The target was a ThuA domain-containing protein from an unclassified Paenibacillus: MRIGVVCDDRWHPAETVRQGLKALELSGMTFNYMTEDTAWSADRMNEYPVTILTKSNCRSASDPSPWLTEDVQQSFVNYVEWGGGLFVIHSGTVGYANDPLFRQLVGGVFTHHPPSGEVTLQLEPSSSFHLNAESRTMTLIDEHYFIELDDKQAEVFMTSESIHGRQPAGWTRRQGNGRICVATPGHYVDVWQSPFYRSILQQGISWCAGEIEKITD

The starting design was a 94-residue minibinder: MKLIKIDADADFDADIDLEDLLDLVKDALEENYDEDDEDVDGYVFEFKNEDGDELLVYISDDYKKLMAEFISNDDGGFSALYNEDLDDDDLSLN

In silico complex, binder last:
Amino acid sequence: MRIGVVCDDRWHPAETVRQGLKALELSGMTFNYMTEDTAWSADRMNEYPVTILTKSNCRSASDPSPWLTEDVQQSFVNYVEWGGGLFVIHSGTVGYANDPLFRQLVGGVFTHHPPSGEVTLQLEPSSSFHLNAESRTMTLIDEHYFIELDDKQAEVFMTSESIHGRQPAGWTRRQGNGRICVATPGHYVDVWQSPFYRSILQQGISWCAGEIEKITD
Amino acid sequence: MKLIKIDADADFDADIDLEDLLDLVKDALEENYDEDDEDVDGYVFEFKNEDGDELLVYISDDYKKLMAEFISNDDGGFSALYNEDLDDDDLSLN
Repeated sequence: MRIGVVCDDRWHPAETVRQGLKALELSGMTFNYMTEDTAWSADRMNEYPVTILTKSNCRSASDPSPWLTEDVQQSFVNYVEWGGGLFVIHSGTVGYANDPLFRQLVGGVFTHHPPSGEVTLQLEPSSSFHLNAESRTMTLIDEHYFIELDDKQAEVFMTSESIHGRQPAGWTRRQGNGRICVATPGHYVDVWQSPFYRSILQQGISWCAGEIEKITD
Repeated sequence: MKLIKIDADADFDADIDLEDLLDLVKDALEENYDEDDEDVDGYVFEFKNEDGDELLVYISDDYKKLMAEFISNDDGGFSALYNEDLDDDDLSLN
């Protein structure tokens, strides 16, 4: 499966993402990165059945100007409504609080995080997205993302807890013919490479592609 | 894309309101204004306070879009402070 990856911001360079996704290539996934050198376009994104977005609302690591213009937001809406799968990871939730097309599409937005520390992830029951996992919980060192979750119909499949409180850490939405998955962990390479989180990422990609359904039996 | 980068020291914390942030931007723009800036796509301000905290501010070339982020020096805490559409009067430089 060919997956487009929109990445590279000041705090999350593309190399971290490449290292984090490396092991999933052994599962028959091919990742095509869209960074400053190989910029995003709607036509390029539309080539991929799944797009990972894991950069904030900036053009690149060296250019902090926002890139989610109304036309870009509309391109993401169209992509999903036409059947594309959008997986928003970590910093992909940052920077669109006042960009209503994109905010509505994703269903929630980052506000802040406290200093890095222990974050306990908890898998929750979900009717649309079921995870096959040996453990339902994992404690990691990460940035604990705080989220304004706007869509009351979004299915929260994962929560996060620290000394600072409890937050949604993963949710799914459907819109038109497409799917949206969000997962907020992922500041450090070690988080991406955790067997627990790697399995969640692999299954989230497959769900976005329409390859995983809830087991009814 | 051409962005003018402006570094400045300033007095602020994570609770800075939009009016005070706009005052910082106005002062920095007035100190760094260049008539040749007409081909500029926007401005990036990197403010640093006495504690070493950072306030990163983007302003579009037409002064109608603002984004601001706060980064704590001591512990790496981060806040997405503002993403605003500005009115014509918000950044009056004349």

The site combined a short stretch of target strand, Phe110 to His113, with loops bearing Arg10 and Trp11, Asn57 to Pro66, Val94 to Asn98, and Pro114 and Pro115. The binder's fifth strand paired with the target strand through backbone hydrogen bonds from Phe78 and Ala80, while its Glu46 and Glu54 formed salt bridges with target Arg10.

Each design was made from, and compared with, the best one so far, called the incumbent. All structures and outcomes here were predicted by a model and have not been checked by experiment.

## Design 1: positions 78 and 83

F78I and N83S, both in the binder's fifth strand, were disfavored by the calculation. Phe78 had rested against target Phe110 and His113, and Asn83 had hydrogen-bonded to the backbone of target Gly95. The variant could not be placed reliably, so losing the ring and shortening the polar side chain were both possible causes.

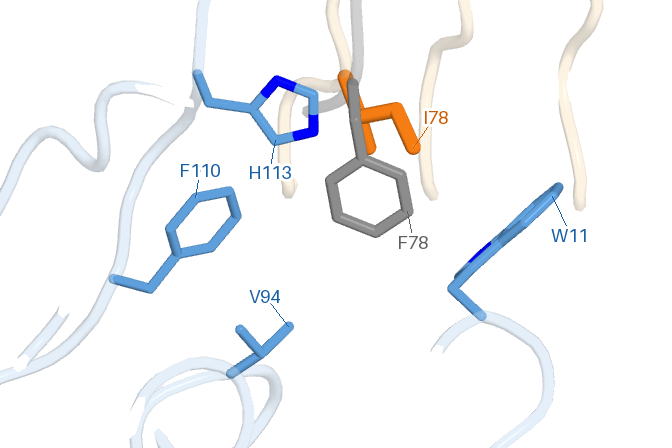
F78I is shown with target Trp11, Val94, Phe110 and His113, the old side chain in gray, the new one in orange and the target's residues in blue. The close-ups each come from a single predicted structure, whose polar contacts are dashed; the discussion ignores those that don't recur across predictions.

## Design 2: positions 1 and 83

With M1V and N83E, the modelled interaction got much stronger. Glu83 hydrogen-bonded to the backbone of target Tyr96 and Ala97, whereas asparagine had bonded to Gly95. A carboxylate accepts hydrogen bonds well from backbone NH groups, which may explain the gain. However, the binder's N-terminal residue also moved from target Arg59 to Ser65, so the credit could not be divided. This design became the incumbent.

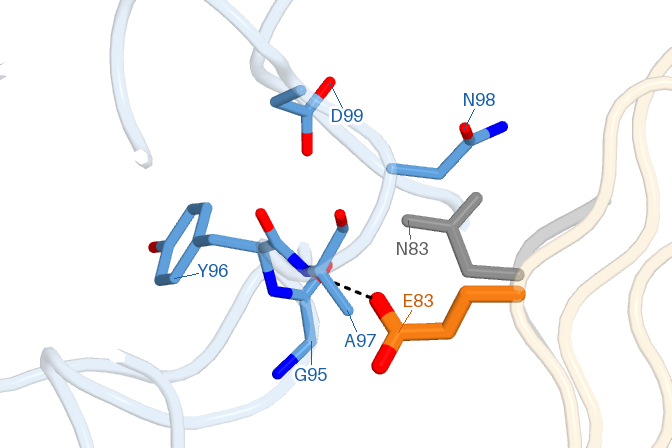
N83E is shown with the target loop from Gly95 to Asp99.

## Design 3: positions 3 and 78

The calculation strongly disfavored L3E with F78M. In the binder's first strand, Leu3 had touched target Pro64; Glu3 hydrogen-bonded to Ser65 but brought a negative charge near Asp63. Met78 kept the contacts with target Phe110 and His113 but lost Val94. Charge repulsion and poorer packing could both have contributed.

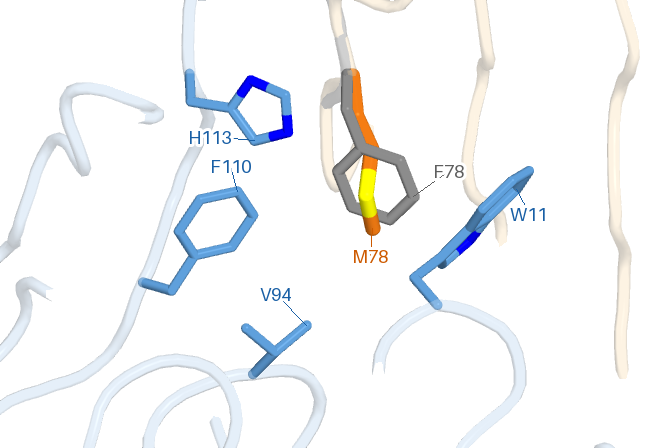
F78M is shown with target Trp11, Val94, Phe110 and His113.

## Design 4: positions 1 and 78

V1I and F78H made the modelled interaction much weaker. Binder residue 1 shifted from target Ser65 to Arg59. His78 preserved the backbone pairing and touched target Trp11 and His113, but lost Val94 and Phe110. A smaller, more polar ring may have been a poor match for those hydrophobic neighbors.

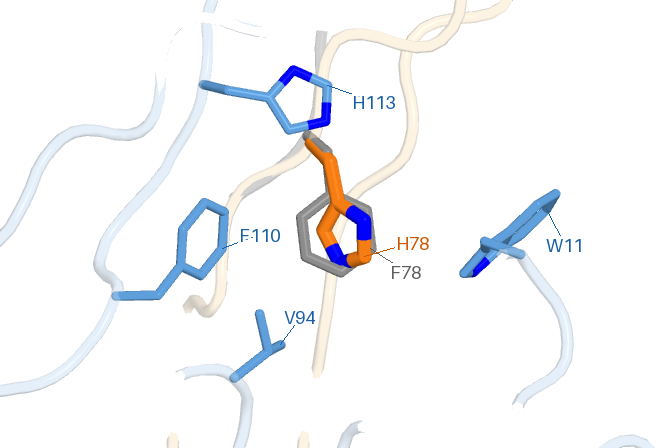
F78H is shown among target Trp11, Val94, Phe110 and His113.

## Design 5: positions 46 and 78

E46W combined with F78N was heavily disfavored by the calculation, and no dependable binding geometry emerged. Glu46, in the binder's second strand, had only grazed target Arg10 in the incumbent. Tryptophan replaced its complementary charge with bulk, while Asn78 put a small amide where a hydrophobic ring had been. Either could have been costly.

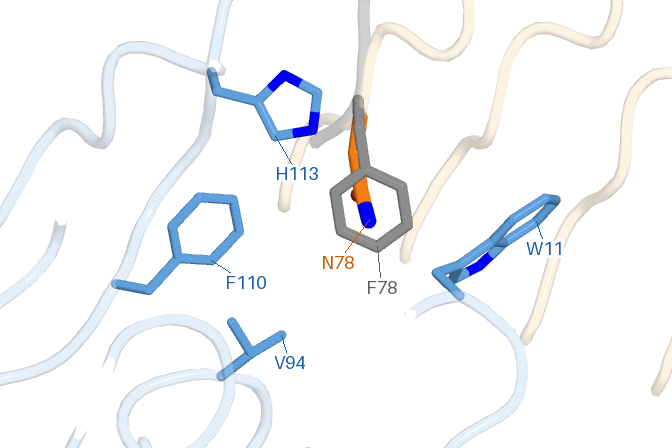
F78N is shown beside target Trp11, Val94, Phe110 and His113.

## Design 6: positions 58 and 85

The modelled interaction weakened sharply with Y58V and D85E. Tyr58, in the binder's third strand, had covered target Ser65 and Pro66, and Asp85, in the fifth, had hydrogen-bonded to target Asn98. Valine may have been too short and glutamate too long for these roles, but the predicted complex was too uncertain to tell.

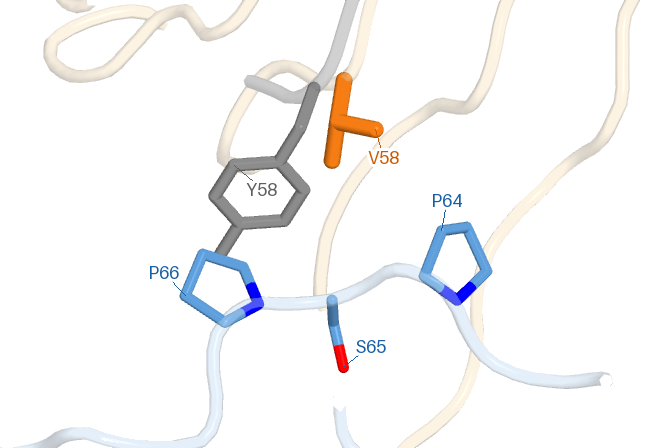
Y58V is shown with target Pro64, Ser65 and Pro66.

## Design 7: positions 75 and 84

D75E and E84R left the modelled interaction essentially unchanged, and the incumbent stayed. The binder's loop residue 75 lost its contact with target Pro115, while residue 84 remained at the fringe of target Asn98 despite the charge reversal. Neither original side chain therefore seemed essential.

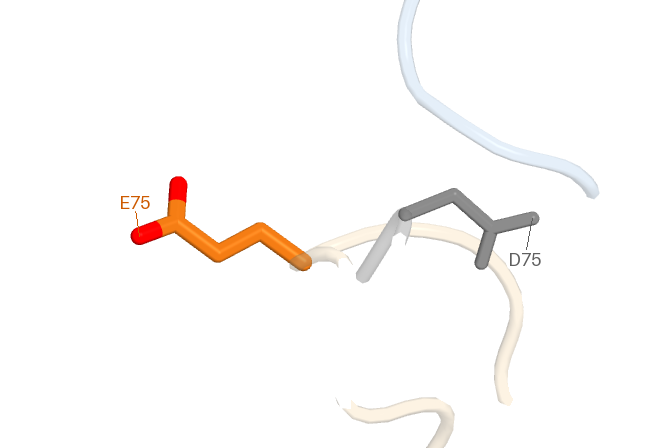
D75E is shown with the old binder laid onto the new pose and no target residue close enough to draw.

## Design 8: positions 84 and 85

The calculation disfavored E84Q with D85A. Binder residue 84 remained peripheral, but Ala85 could not make the hydrogen bond that aspartate had made to target Asn98. That loss was a plausible cause, although the pair also removed two negative charges and binder Val1 left target Ser65.

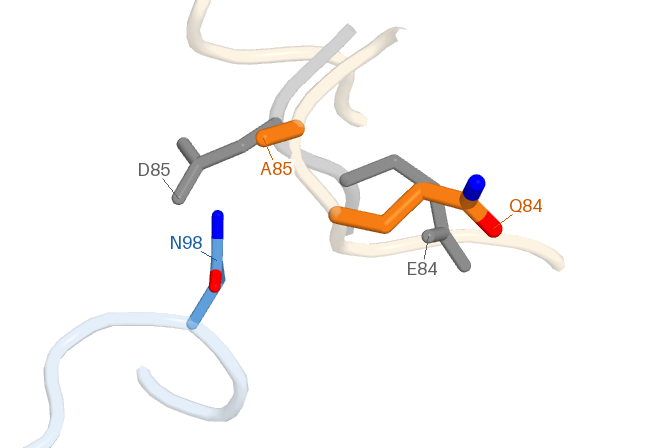
D85A and E84Q are shown with target Asn98.

## Design 9: positions 44 and 83

V44L together with E83V gave a much weaker modelled interaction, with no trustworthy placement of the binder. Val44, in its second strand, had sat against target Pro64, where leucine might have fitted differently. Val83 had no polar side chain to maintain the hydrogen bonds to target Tyr96 and Ala97.

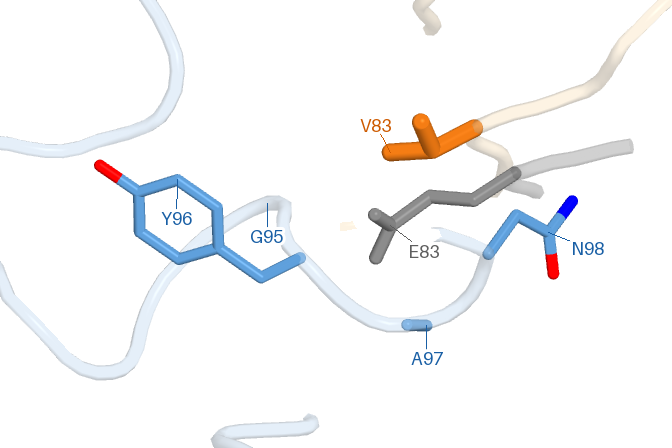
E83V is shown with target Gly95, Tyr96, Ala97 and Asn98.

## Design 10: positions 71 and 83

I71L and E83M were strongly disfavored by the calculation, and the binder's position was again unresolved. Ile71, in its fourth strand, had contacted target Trp11, and leucine kept that hydrophobic character. Methionine offered roughly glutamate's reach without its carboxylate, hinting that length alone was insufficient at binder position 83.

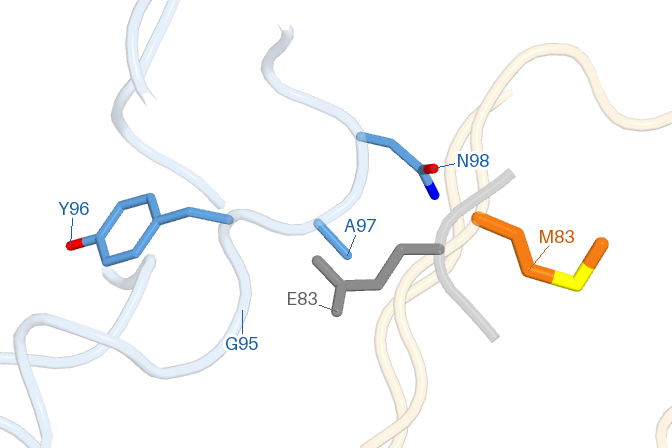
E83M is shown beside the target loop from Gly95 to Asn98.

## Design 11: positions 75 and 83

With D75L and E83Q, the modelled interaction became far weaker and the docking uncertain. Glutamine retains glutamate's shape but is neutral and a weaker acceptor, which may have mattered at the backbone of target Tyr96 and Ala97. Yet Leu75 also made the binder loop beside target Pro115 more hydrophobic, so this was no clean test of charge.

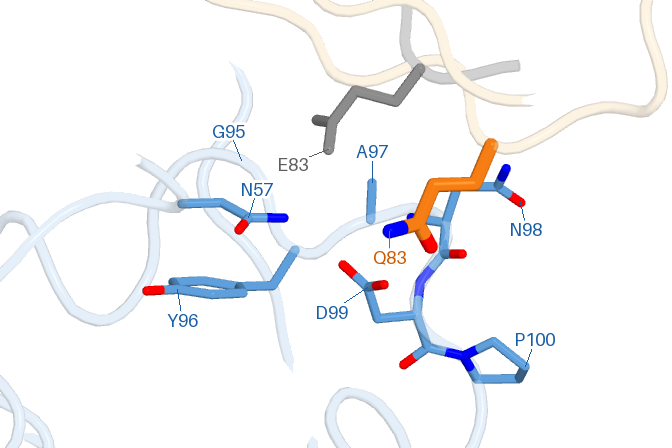
E83Q is shown with the variant laid onto the earlier design's pose, near target Asn57 and Gly95 to Pro100.

## Design 12: positions 58 and 77

Y58W and G77S were favored by the calculation. Trp58 covered target Ser65 and Pro66 as tyrosine had, and its broader ring plausibly offered the proline more surface. In the binder's fifth strand, Gly77 had only skimmed target His113 to Pro115, whereas Ser77 settled against Pro114. Both mutations were carried into the new incumbent, their separate contributions unknown.

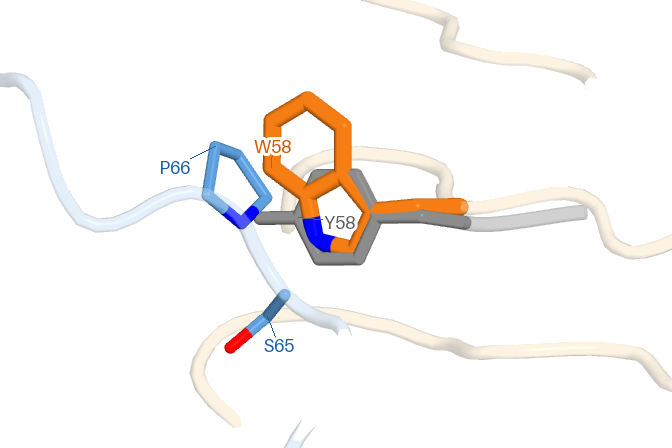
Y58W is shown with target Ser65 and Pro66.

## Design 13: positions 44 and 83

V44M with E83Y greatly weakened the modelled interaction. Met44 still met target Pro64, but Tyr83 lost the hydrogen bonds to target Tyr96 and Ala97 and only brushed Asn98. Binder Tyr82 now contacted Ala97 and Asn98, while binder Asp85 lost its hydrogen bond and Trp58 left target Ser65. These changes suggested a rearranged interface whose new contacts did not repay the losses.

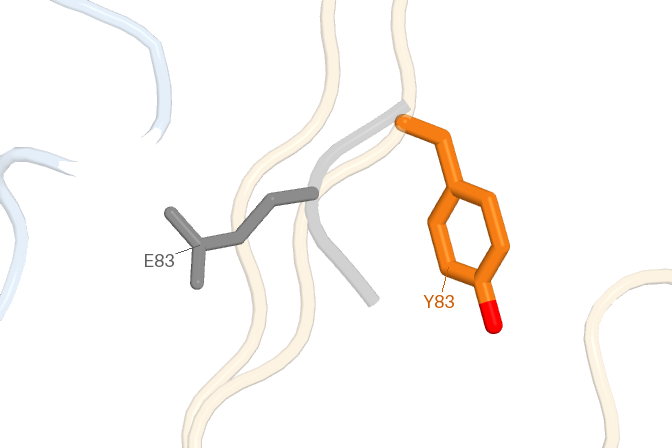
E83Y is shown with the old binder laid onto the new pose and no target residue near enough to draw.

## Design 14: positions 69 and 71

The modelled interaction got stronger with E69F and I71E, both in the binder's fourth strand. Glu69 had made no consistent target contact, whereas Phe69 lay against target Trp11 and Gly95. Glu71 largely gave up isoleucine's contact with Trp11, but binder Leu56 gained contacts with Arg10 and Trp11. Hydrophobic cover of the tryptophan thus moved to new, apparently better placed residues. This design became the incumbent.

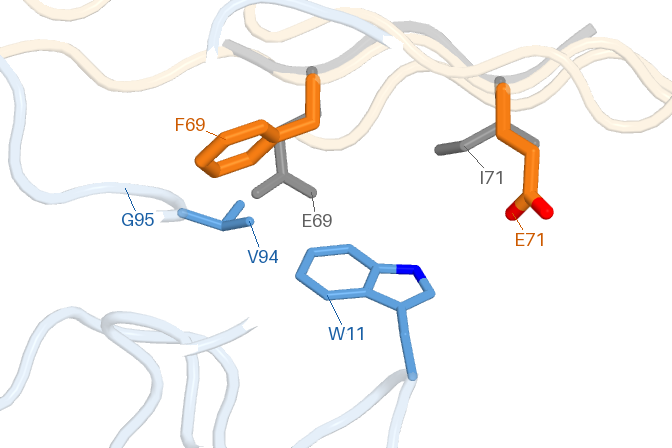
E69F and I71E are shown with target Trp11, Val94 and Gly95.

## Design 15: positions 80 and 83

A80E and E83N were neither favored nor disfavored, and were not carried forward. Asn83 bonded to the backbone of target Gly95 instead of Tyr96 and Ala97. Glu80 kept the strand pairing with target Thr111 and also hydrogen-bonded to Gly95, perhaps compensating. Glutamate at binder position 83 was therefore not the only way to engage this loop.

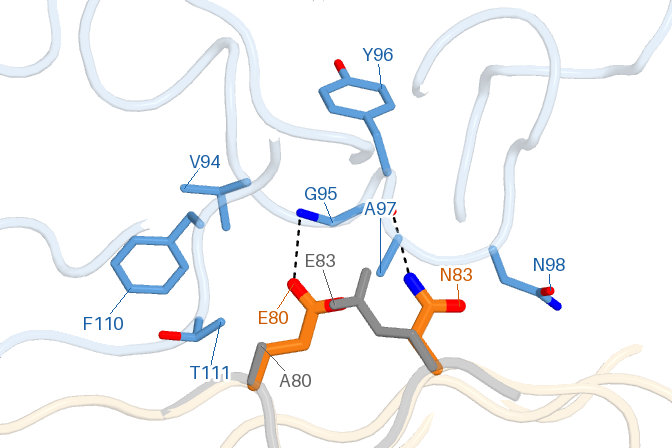
E83N and A80E are shown with target Val94 to Asn98, Phe110 and Thr111.

## Design 16: positions 75 and 76

The calculation strongly disfavored D75I with G76S and gave no credible arrangement of the complex. Binder Asp75 had touched target Pro115, and Gly76 had lain just within reach of His113. Those modest contacts did not explain the result. A branched hydrophobic residue and the loss of a flexible glycine may have disturbed the turn into the fifth strand.

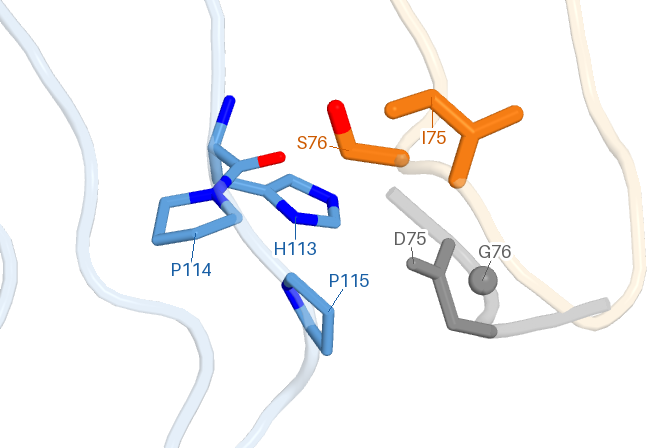
G76S and D75I are shown with the variant laid onto the earlier design's pose, near target His113, Pro114 and Pro115.

## Design 17: positions 5 and 67

K5L and M67Q made no appreciable difference to the modelled interaction, so the incumbent remained. Binder residue 5, in the first strand, lost a marginal contact with target Ser62. In the fourth strand, Gln67 exchanged methionine's packing against target Pro66 and Gly95 for a hydrogen bond to the Gly95 backbone, apparently an even trade.

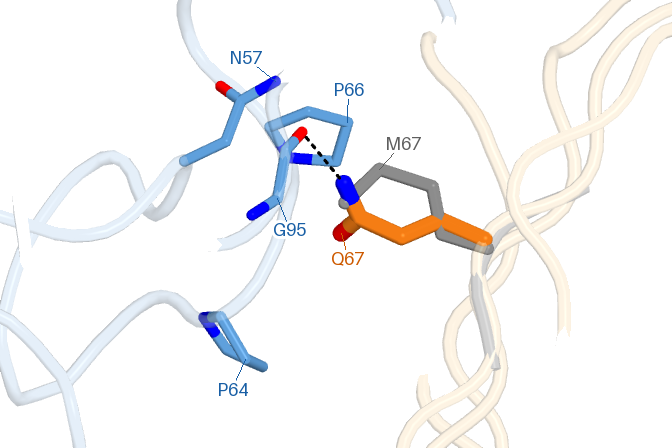
M67Q is shown with target Asn57, Pro64, Pro66 and Gly95.

## What the target wanted

Design 14 was the best overall, carrying M1V, Y58W, E69F, I71E, G77S and N83E. Its interface was predicted with confidence, and the calculation strongly favored it over the start.

Its sequence was: VKLIKIDADADFDADIDLEDLLDLVKDALEENYDEDDEDVDGYVFEFKNEDGDELLVWISDDYKKLMAFFESNDDGSFSALYEEDLDDDDLSLN

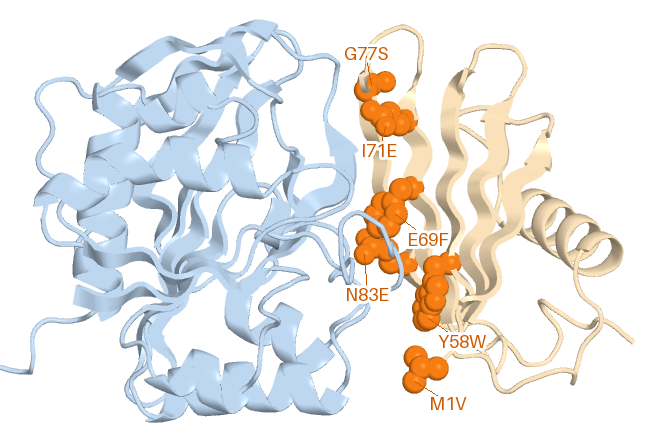
The whole final complex is shown with the target in pale blue, the binder in pale orange and the side chains that differ from the start as orange spheres.

Because mutations came in pairs, the preferences at single positions remained inferences. The predictions favored a binder strand paired with target Thr111 and His113, with phenylalanine at binder position 78 against target Trp11, Phe110 and His113. They also favored hydrogen bonds to the target backbone from Gly95 to Ala97, supplied by binder Glu83 or, about equally well, by Asn83 with Glu80. Binder Asp85 added a bond to target Asn98.

Around these anchors, the favored design placed a broad aromatic ring at binder position 58 over target Pro66, Phe69 and Leu56 against target Trp11, Val44 against target Pro64, and a small serine at 77 beside target Pro114 and Pro115. Its Glu46 and Glu54 complemented target Arg10. Binder positions 5, 67 and 84 appeared more tolerant.

The predictions argued against replacing binder Phe78, putting hydrophobic or aromatic residues at 83, or shrinking the side chain at 58. Serine or glutamine at 83, replacements for Asp85, hydrophobic residues at 75 and an acidic residue near target Asp63 likewise appeared only in disfavored designs.